Side-chain replacements in a minibinder against a Bacillus histidine kinase

The surface this binder covers combines a stretch of beta strands, bearing aromatic and charged side chains, with neighbouring helices and loops. It belongs to a Bacillus signal transduction histidine kinase regulating citrate/malate metabolism, and the sequence shown may be just one domain of that protein.

Target sequence: MIVALSALLLSYKDKALKEDIRIHYKISDSLRDFPCKLFETNKIFGNLIMNAVEAVKELGDIPERTVYVQIDSGEGYYRIDVGNFGDVERFAEMVDRIFEEGFSTKGKKGRGYGLHIVKSVVEKHQGFIFPEIIDRMIVFKVRIPKELGDG

The binder has 90 residues and meets the target with its first two helices.

Starting sequence: SPLDIIERYLERRLAEEIEAARRRLRAGPPSAREIAGVRQVLLMVFDALRSTRLAVRERRRARGEPIPPLPLSAEEEERAADRIIREILG

Predicted complex (target, then binder):
């Protein structure tokens, strides 16, 4: 898990950099005991990170061309947060639709399918995904419980 | 404000999760694992709502606006989740 996760995160950093987009990682948990399988973990990170990359890219020459990814663990659950600067007013207007299958900010182009997929994987593992607005940042927050026996 | 909209969204999500819990736990006699899983989901939604309500309070305080009441504490959220489950189970 840890070697595969590191390779995955580096690959997204490299991809984003080719588009002049930085990804800032703050990682304090290796997800060694993460309950999701590798392909499910790939779906969570891939869809969240690429949605954030597309959001920053869609805003043009915004000086905050940076995606923020935080991975840690709290009491009884893992936390994965992916954030980007953007139009928080417009985002708030769309919040009821962002997890719908087929949703896209550009008229149902398939980009919005990713958040539906993330929600499905997260809920399969008894988790919860929700958005938050922090200043001018839109942050998708994933919470996935640790196994009870792991304490 | 955008935070107020997110707060209302999470209130709707809480209502939806309570209804999902009702359907799940009333479909047949639930196992202890099923009850624990429903409880965990409710607590995570309560926590998200509390976090957002605290952010609303902080924003209003910084702007000199009237501050809404404190949200439920984590202990109060646990009691609320247990009350909801007891009501569902009869």
């Amino acid at each position: 898990m840890i070697v595969a996760l590191s390779a995955l995160l580096l690959s997204y950093k490299d991809k984003a950099l080719k588009e002049d987009i930085r990804i800032h990682y703050k990682i304090s948990d290796s997800l060694r005991d993460f309950p999701c399988k590798l392909f499910e973990t790939n779906k969570i990170f891939g869809n969240l990170i690429m949605n954030a990359v597309e959001a920053v890219k869609e805003l043009g020459d915004i000086p905050e061309r940076t995606v923020y990814v935080q991975i840690d663990s709290g009491e009884g659950y893992y936390r994965i947060d992916v954030g980007n600067f953007g139009d928080v007013e417009r985002f708030a207007e769309m919040v009821d639709r962002i997890f719908e299958e087929g949703f896209s900010t550009k008229g149902k182009k398939g980009r919005g399918y990713g958040l539906h997929i993330v929600k499905s994987v997260v809920e399969k593992h008894q988790g919860f995904i929700f958005p938050e607005i922090i200043d001018r940042m839109i942050v998708f927050k994933v919470r996935i419980p640790k196994e009870l026996g792991d304490g | 404000s955008p935070l107020d909209i997110i707060e209302r969204y999470l209130e709707r999500r809480l209502a939806e999760e309570i209804e999902a819990a009702r359907r799940r736990l009333r479909a047949g006699p639930p196992s202890a694992r099923e009850i624990a899983g429903v409880r965990q989901v409710l607590l995570m939604v309560f926590d998200a709502l509390r976090s957002t309500r605290l952010a609303v309070r902080e924003r209003r305080r910084a702007r000199g606006e009237p501050i809404p009441p404190l949200p439920l504490s984590a202990e109060e959220e646990e009691r609320a989740a247990d009350r909801i489950i007891r009501e569902i189970l009869g």

All structures and binding outcomes here are computer predictions, not measurements. Each trial makes one replacement in the baseline, meaning the best design so far. Among the residues named below, those numbered up to 52 are the binder's, and those from 76 onward are the target's.

1. What happens when Tyr9 changes to Phe? In helix 1, the tyrosine rests against the target's Val95 and Pro131. Predicted affinity is essentially unchanged, and Tyr9 stays. The new ring lies against Phe99 and Phe130, while the binder's Gln40 gains a hydrogen bond to the Gly76 backbone. The hydroxyl seems dispensable as long as a ring fills this space.

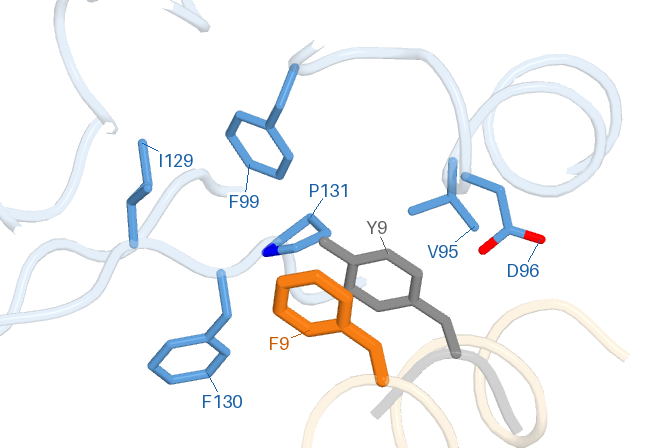
Tyr9 to Phe, with the old side chain gray, the new one orange, and target residues including Val95, Phe99, Phe130 and Pro131 blue. The close-ups each come from a single predicted structure, whose polar contacts are dashed; a bond that most other predictions lack is treated as absent in the text.

2. How does Ile6 to Glu fare? This helix 1 isoleucine contacts the target's hydrophobic Val95 and Ile133. Predicted binding is weaker, so the replacement is dropped. The binder shifts, placing the glutamate against Phe130 and near Glu132, and its Pro2 and Ile5 lose their original partners. Putting an acid into a nonpolar contact, beside another acid, is the likely problem.

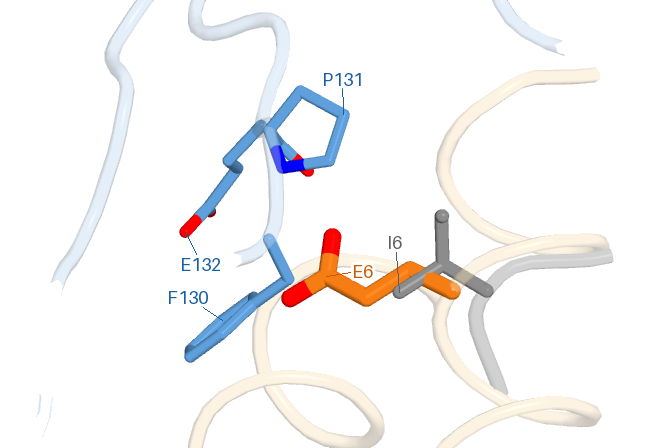
Ile6 to Glu near target Phe130, Pro131 and Glu132, with the old binder laid onto the new pose.

3. What follows from changing Pro2 to Thr? At the start of helix 1, the proline sits against the target's Val88 and Glu89. The variant is a poorer predicted binder and is set aside. Threonine touches Ala92 and Ile133 instead, which apparently does not compensate for leaving the proline's partners.

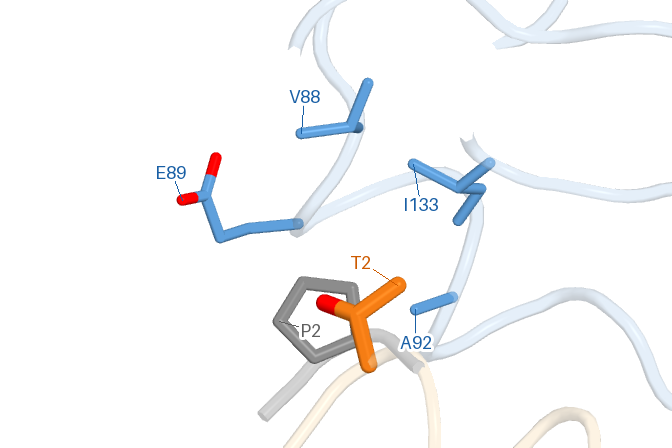
Pro2 to Thr, with target Val88, Glu89, Ala92 and Ile133.

4. What does Arg13 to Met do? The helix 1 arginine forms a salt bridge with the target's Glu123 and leans on Phe128, with the positive Lys119 nearby. Predicted affinity decreases, and Arg13 is retained. Methionine keeps only the Phe128 contact, though the binder's Arg33 gains a salt bridge to Asp150. Arginine's polar tip probably offers something here that a nonpolar chain cannot, although that need not be the Glu123 pairing itself.

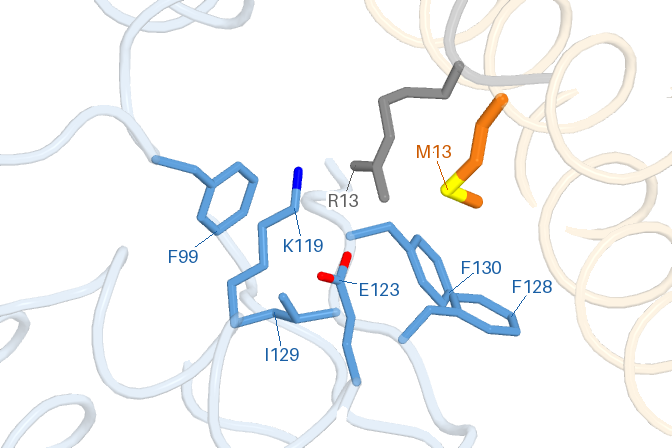
Arg13 to Met, with target Lys119, Glu123 and Phe128.

5. And what of Pro2 to Ser? The proline being replaced again touches the target's Val88 and Glu89. The predicted effect is negative, leaving the baseline as it is. Serine reaches only Val88. Like threonine, it gives up Glu89, suggesting that contact with both residues matters.

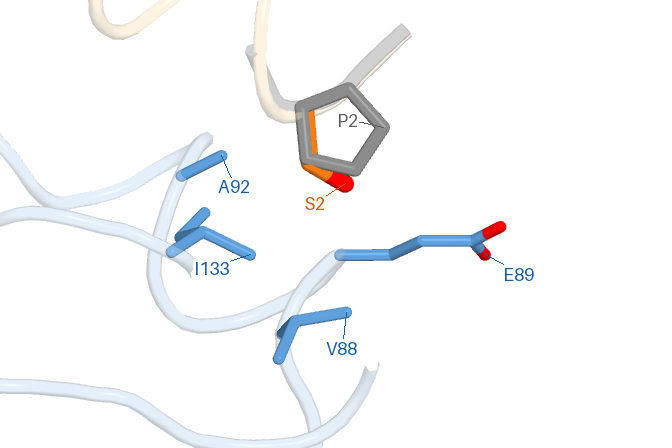
Pro2 to Ser, beside target Val88, Glu89, Ala92 and Ile133.

6. Does Gln40 to Thr make a difference? This helix 2 glutamine lies against the target's Pro145. Predicted binding is about the same, and Gln40 remains. Threonine preserves that contact, and the binder's Arg33 adds a hydrogen bond to the Gly149 backbone. A shorter side chain appears sufficient to reach Pro145.

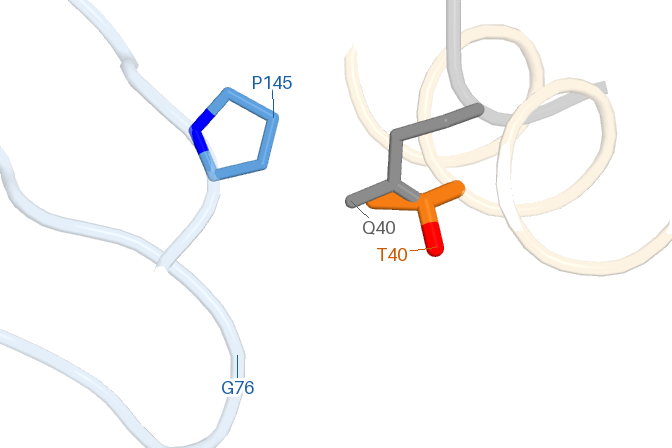
Gln40 to Thr, with target Gly76 and Pro145.

7. What comes of Ser51 to Arg? From helix 2, the serine only grazes the target's Glu132. This variant is expected to be a stronger binder and becomes the baseline. Arginine forms a salt bridge with Glu132, which plausibly outweighs its closeness to the target's positive Lys141 and Arg143.

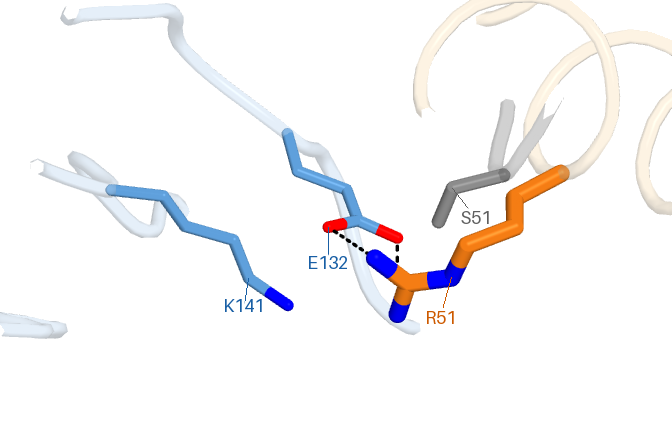
Ser51 to Arg, with target Glu132 and Lys141.

8. How does the design respond to Val41 to Lys? The valine, in helix 2, makes only marginal contact with the target's loop residue Gln126. Predicted affinity increases greatly, and Lys41 joins Arg51 in the baseline. Lysine lies along Gly127 and Phe128 and hydrogen bonds to the Gly127 backbone. Elsewhere, the binder's Ile6 gains contact with Phe91, and Arg51 settles against Glu132. The benefit may come from reach, since lysine offers a long hydrocarbon stem ending in a hydrogen bond donor.

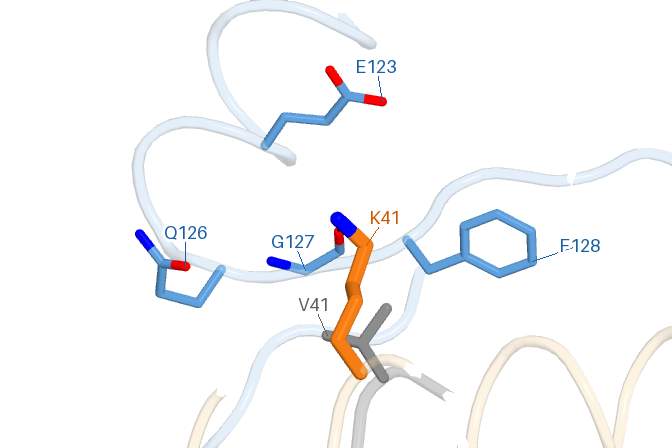
Val41 to Lys, with target Glu123, Gln126, Gly127 and Phe128.

9. What is the effect of Ile6 to Leu? In this baseline, the isoleucine nestles among the target's Phe91, Ala92, Val95 and Ile133. The predicted effect is neutral, so Ile6 stays. Leucine meets Pro131, Glu132 and Ile133, while the binder's Arg13 and Arg51 lose their salt bridges. Taken with the glutamate variant, this suggests that hydrophobic character matters more here than exact shape.

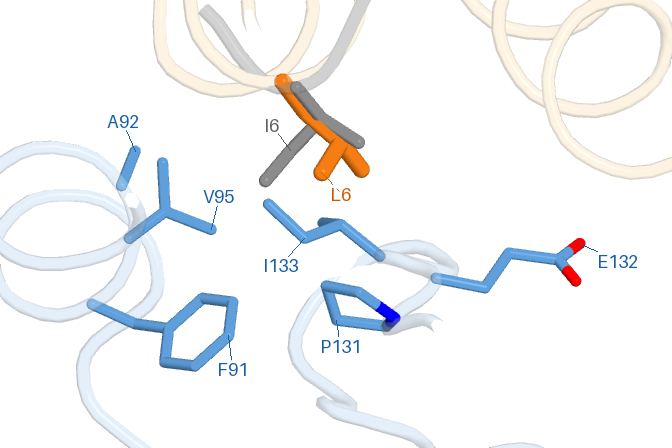
Ile6 to Leu, with target Phe91, Ala92, Val95, Pro131, Glu132 and Ile133.

10. Where does Val45 to Ala lead? This helix 2 valine rests on the target's Phe128. Predicted binding is stronger, and Ala45 is carried forward. Alanine still touches Phe128, and the binder gains contacts from Glu17 to Phe128, Met44 to Gly127 and Arg51 to Phe130. The smaller side chain may let the helices settle more snugly on the strand. The salt bridge from Arg13 to Glu123 disappears, so it seems not to be essential.

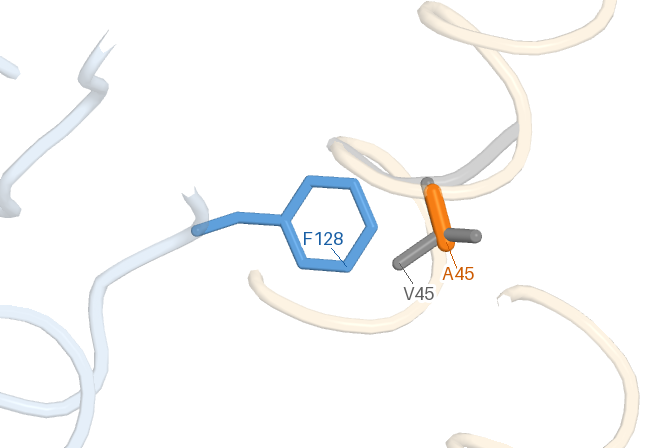
Val45 to Ala, beside target Phe128.

11. What about Ala48 to Thr? One turn further along helix 2, the alanine sits on the target's Phe130. The result is a far poorer predicted binder, and Ala48 is kept. Threonine instead touches Glu132 and hydrogen bonds to Lys141. The binder's Arg13 and Glu17 leave Phe128, while Arg13, Met44 and Ala45 pick up Phe130. A branched side chain probably disturbs the close fit over these rings, at a cost the hydrogen bond cannot repay.

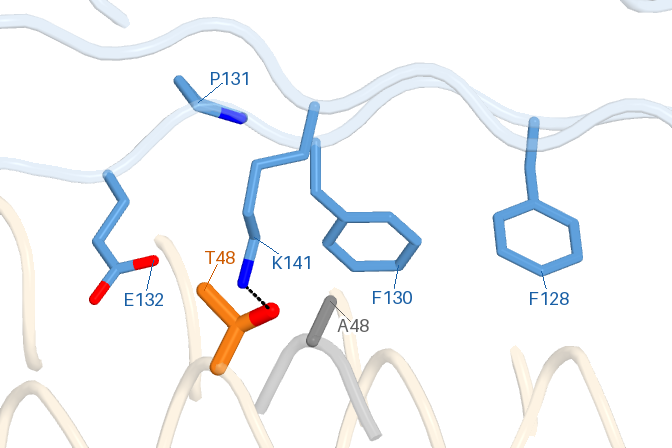
Ala48 to Thr, with target Phe128, Phe130, Glu132 and Lys141.

12. How does Leu10 to Phe turn out? In the baseline, this helix 1 leucine just brushes the target's Phe130 and Pro131. Predicted affinity decreases sharply, so Leu10 remains. The ring makes fuller contact with both, but the binder's Leu3 loses Ile133, Ile6 loses Phe91 and Tyr9 loses Asp96. The added bulk may prop neighbouring parts of the helix away from the target.

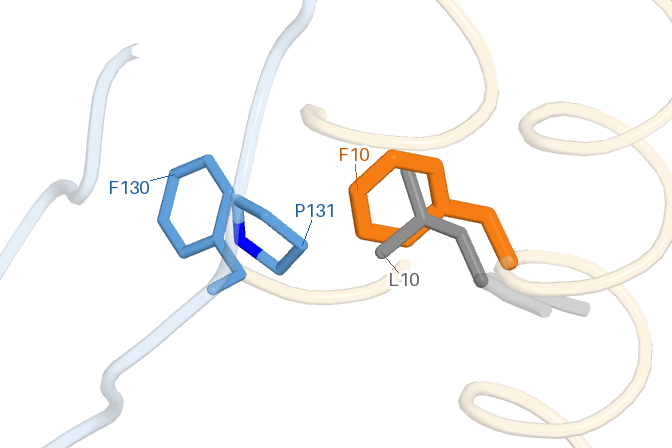
Leu10 to Phe, with target Phe130 and Pro131.

13. Does Ile5 to Val change anything? The helix 1 isoleucine contacts the target's Ala92. Predicted affinity stays roughly level, and the baseline keeps Ile5. Valine also reaches Ala92, although the binder's Ile6 loses that residue and Arg51 loses Phe130. Either branched hydrophobic side chain seems adequate for this contact.

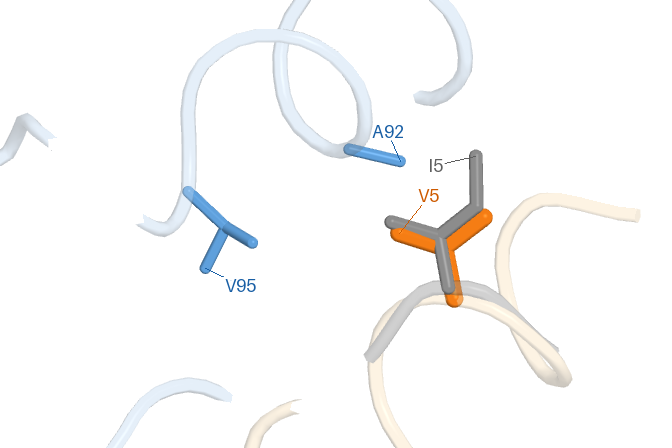
Ile5 to Val, with target Ala92 and Val95.

14. What results from Thr52 to Arg? This helix 2 threonine scarcely reaches the target's Glu132. The variant is expected to be a weaker binder and is not adopted. Arginine forms a salt bridge with Glu132 and a hydrogen bond to the Ile133 backbone, and the binder's Leu10 closes on Phe130. However, Ile6 comes away from Phe91, Ala92 and Val95. The lost hydrophobic packing likely outweighs the new polar contacts.

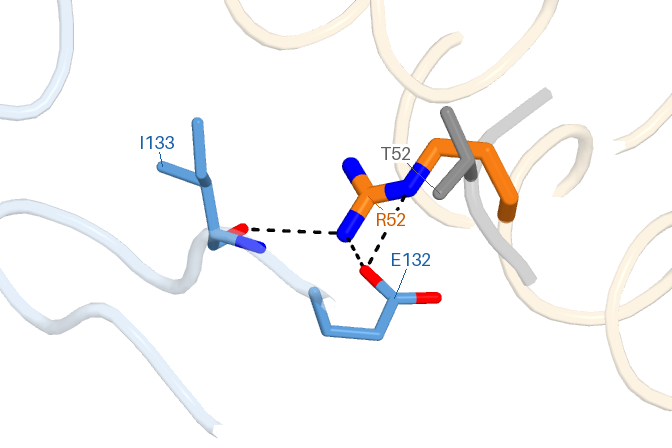
Thr52 to Arg, with target Glu132 and Ile133.

15. How does Pro2 to Asp compare? The proline still lies against the target's Val88 and Glu89. Predicted binding hardly changes, and Pro2 stays. Aspartate keeps both contacts and adds Ile133, despite sharing Glu89's negative charge. Preserving both partners may be what distinguishes it from threonine and serine.

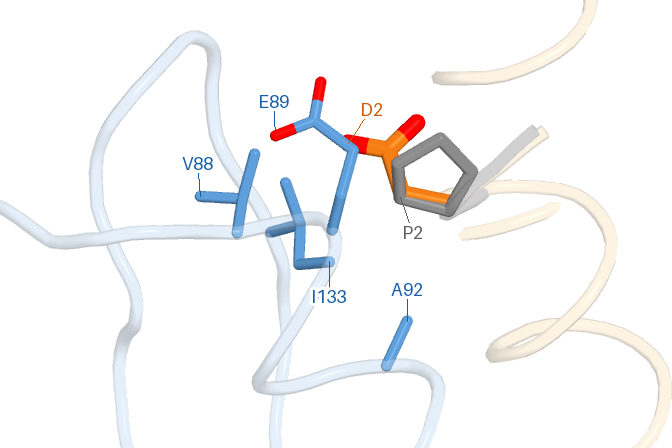
Pro2 to Asp, with target Val88, Glu89, Ala92 and Ile133.

16. What happens with Tyr9 to Ala? The tyrosine now spans the target's Val95, Asp96 and Pro131. The predicted effect is strongly negative, and Tyr9 is retained. Alanine only skims Val95 and Asp96. The binder's Arg51 stops packing against Phe130 and Glu132, though Arg13 regains its Glu123 salt bridge. Since phenylalanine is tolerated in the starting design, the missing ring is the probable cause.

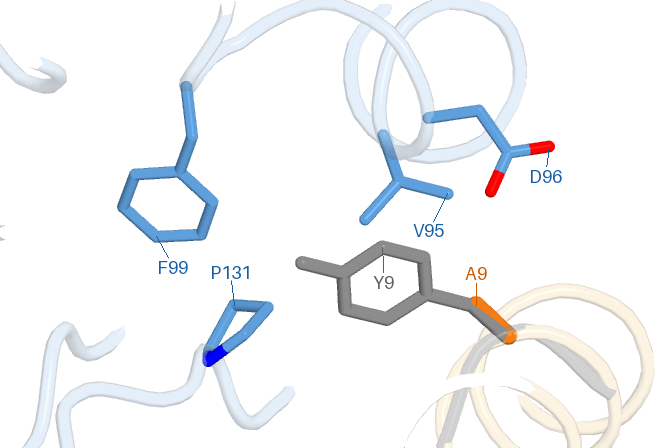
Tyr9 to Ala, with target Val95, Asp96, Phe99 and Pro131.

The best design of the series combines Ser51 to Arg, Val41 to Lys and Val45 to Ala. It is a far better predicted binder than the start, and its interface is modelled with confidence.

Final sequence: SPLDIIERYLERRLAEEIEAARRRLRAGPPSAREIAGVRQKLLMAFDALRRTRLAVRERRRARGEPIPPLPLSAEEEERAADRIIREILG

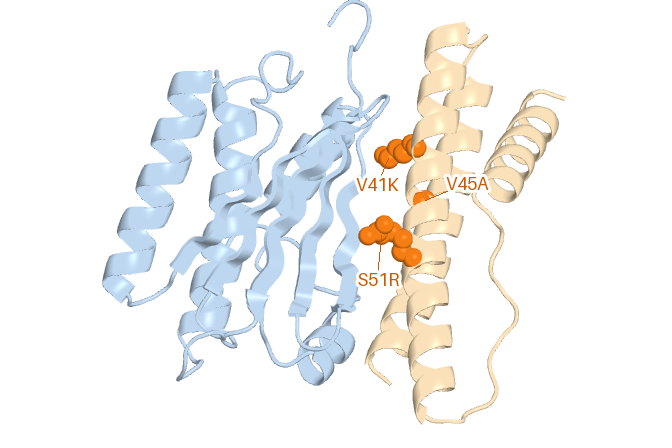
The whole final complex, with the target pale blue, the binder pale orange and the side chains that differ from the start as orange spheres.

What, then, does this target want from a binder? Along helix 1, the predictions favor a hydrophobic side chain at position 6, facing the target's Val95 and Ile133, and an aromatic ring at position 9. Position 2 does best with proline or aspartate, which touch both Val88 and Glu89. Arginine is preferred to methionine at position 13, while position 5 accepts isoleucine or valine.

Along helix 2, they favor alanine at positions 45 and 48, over the target's Phe128 and Phe130, and arginine at position 51 to pair with Glu132. Lysine at position 41 brings the largest predicted gain, although it is not among the final model's main contacts, so its role is uncertain. The binder's Met44 spreads across Tyr77, Gly127, Phe128, Arg143 and Pro145, but no alternative is tested there.

The predictions argue against an acid at position 6, alanine at position 9, and extra bulk at positions 10 and 48. They also disfavor new polar contacts that come at the expense of existing hydrophobic packing, as with arginine at position 52.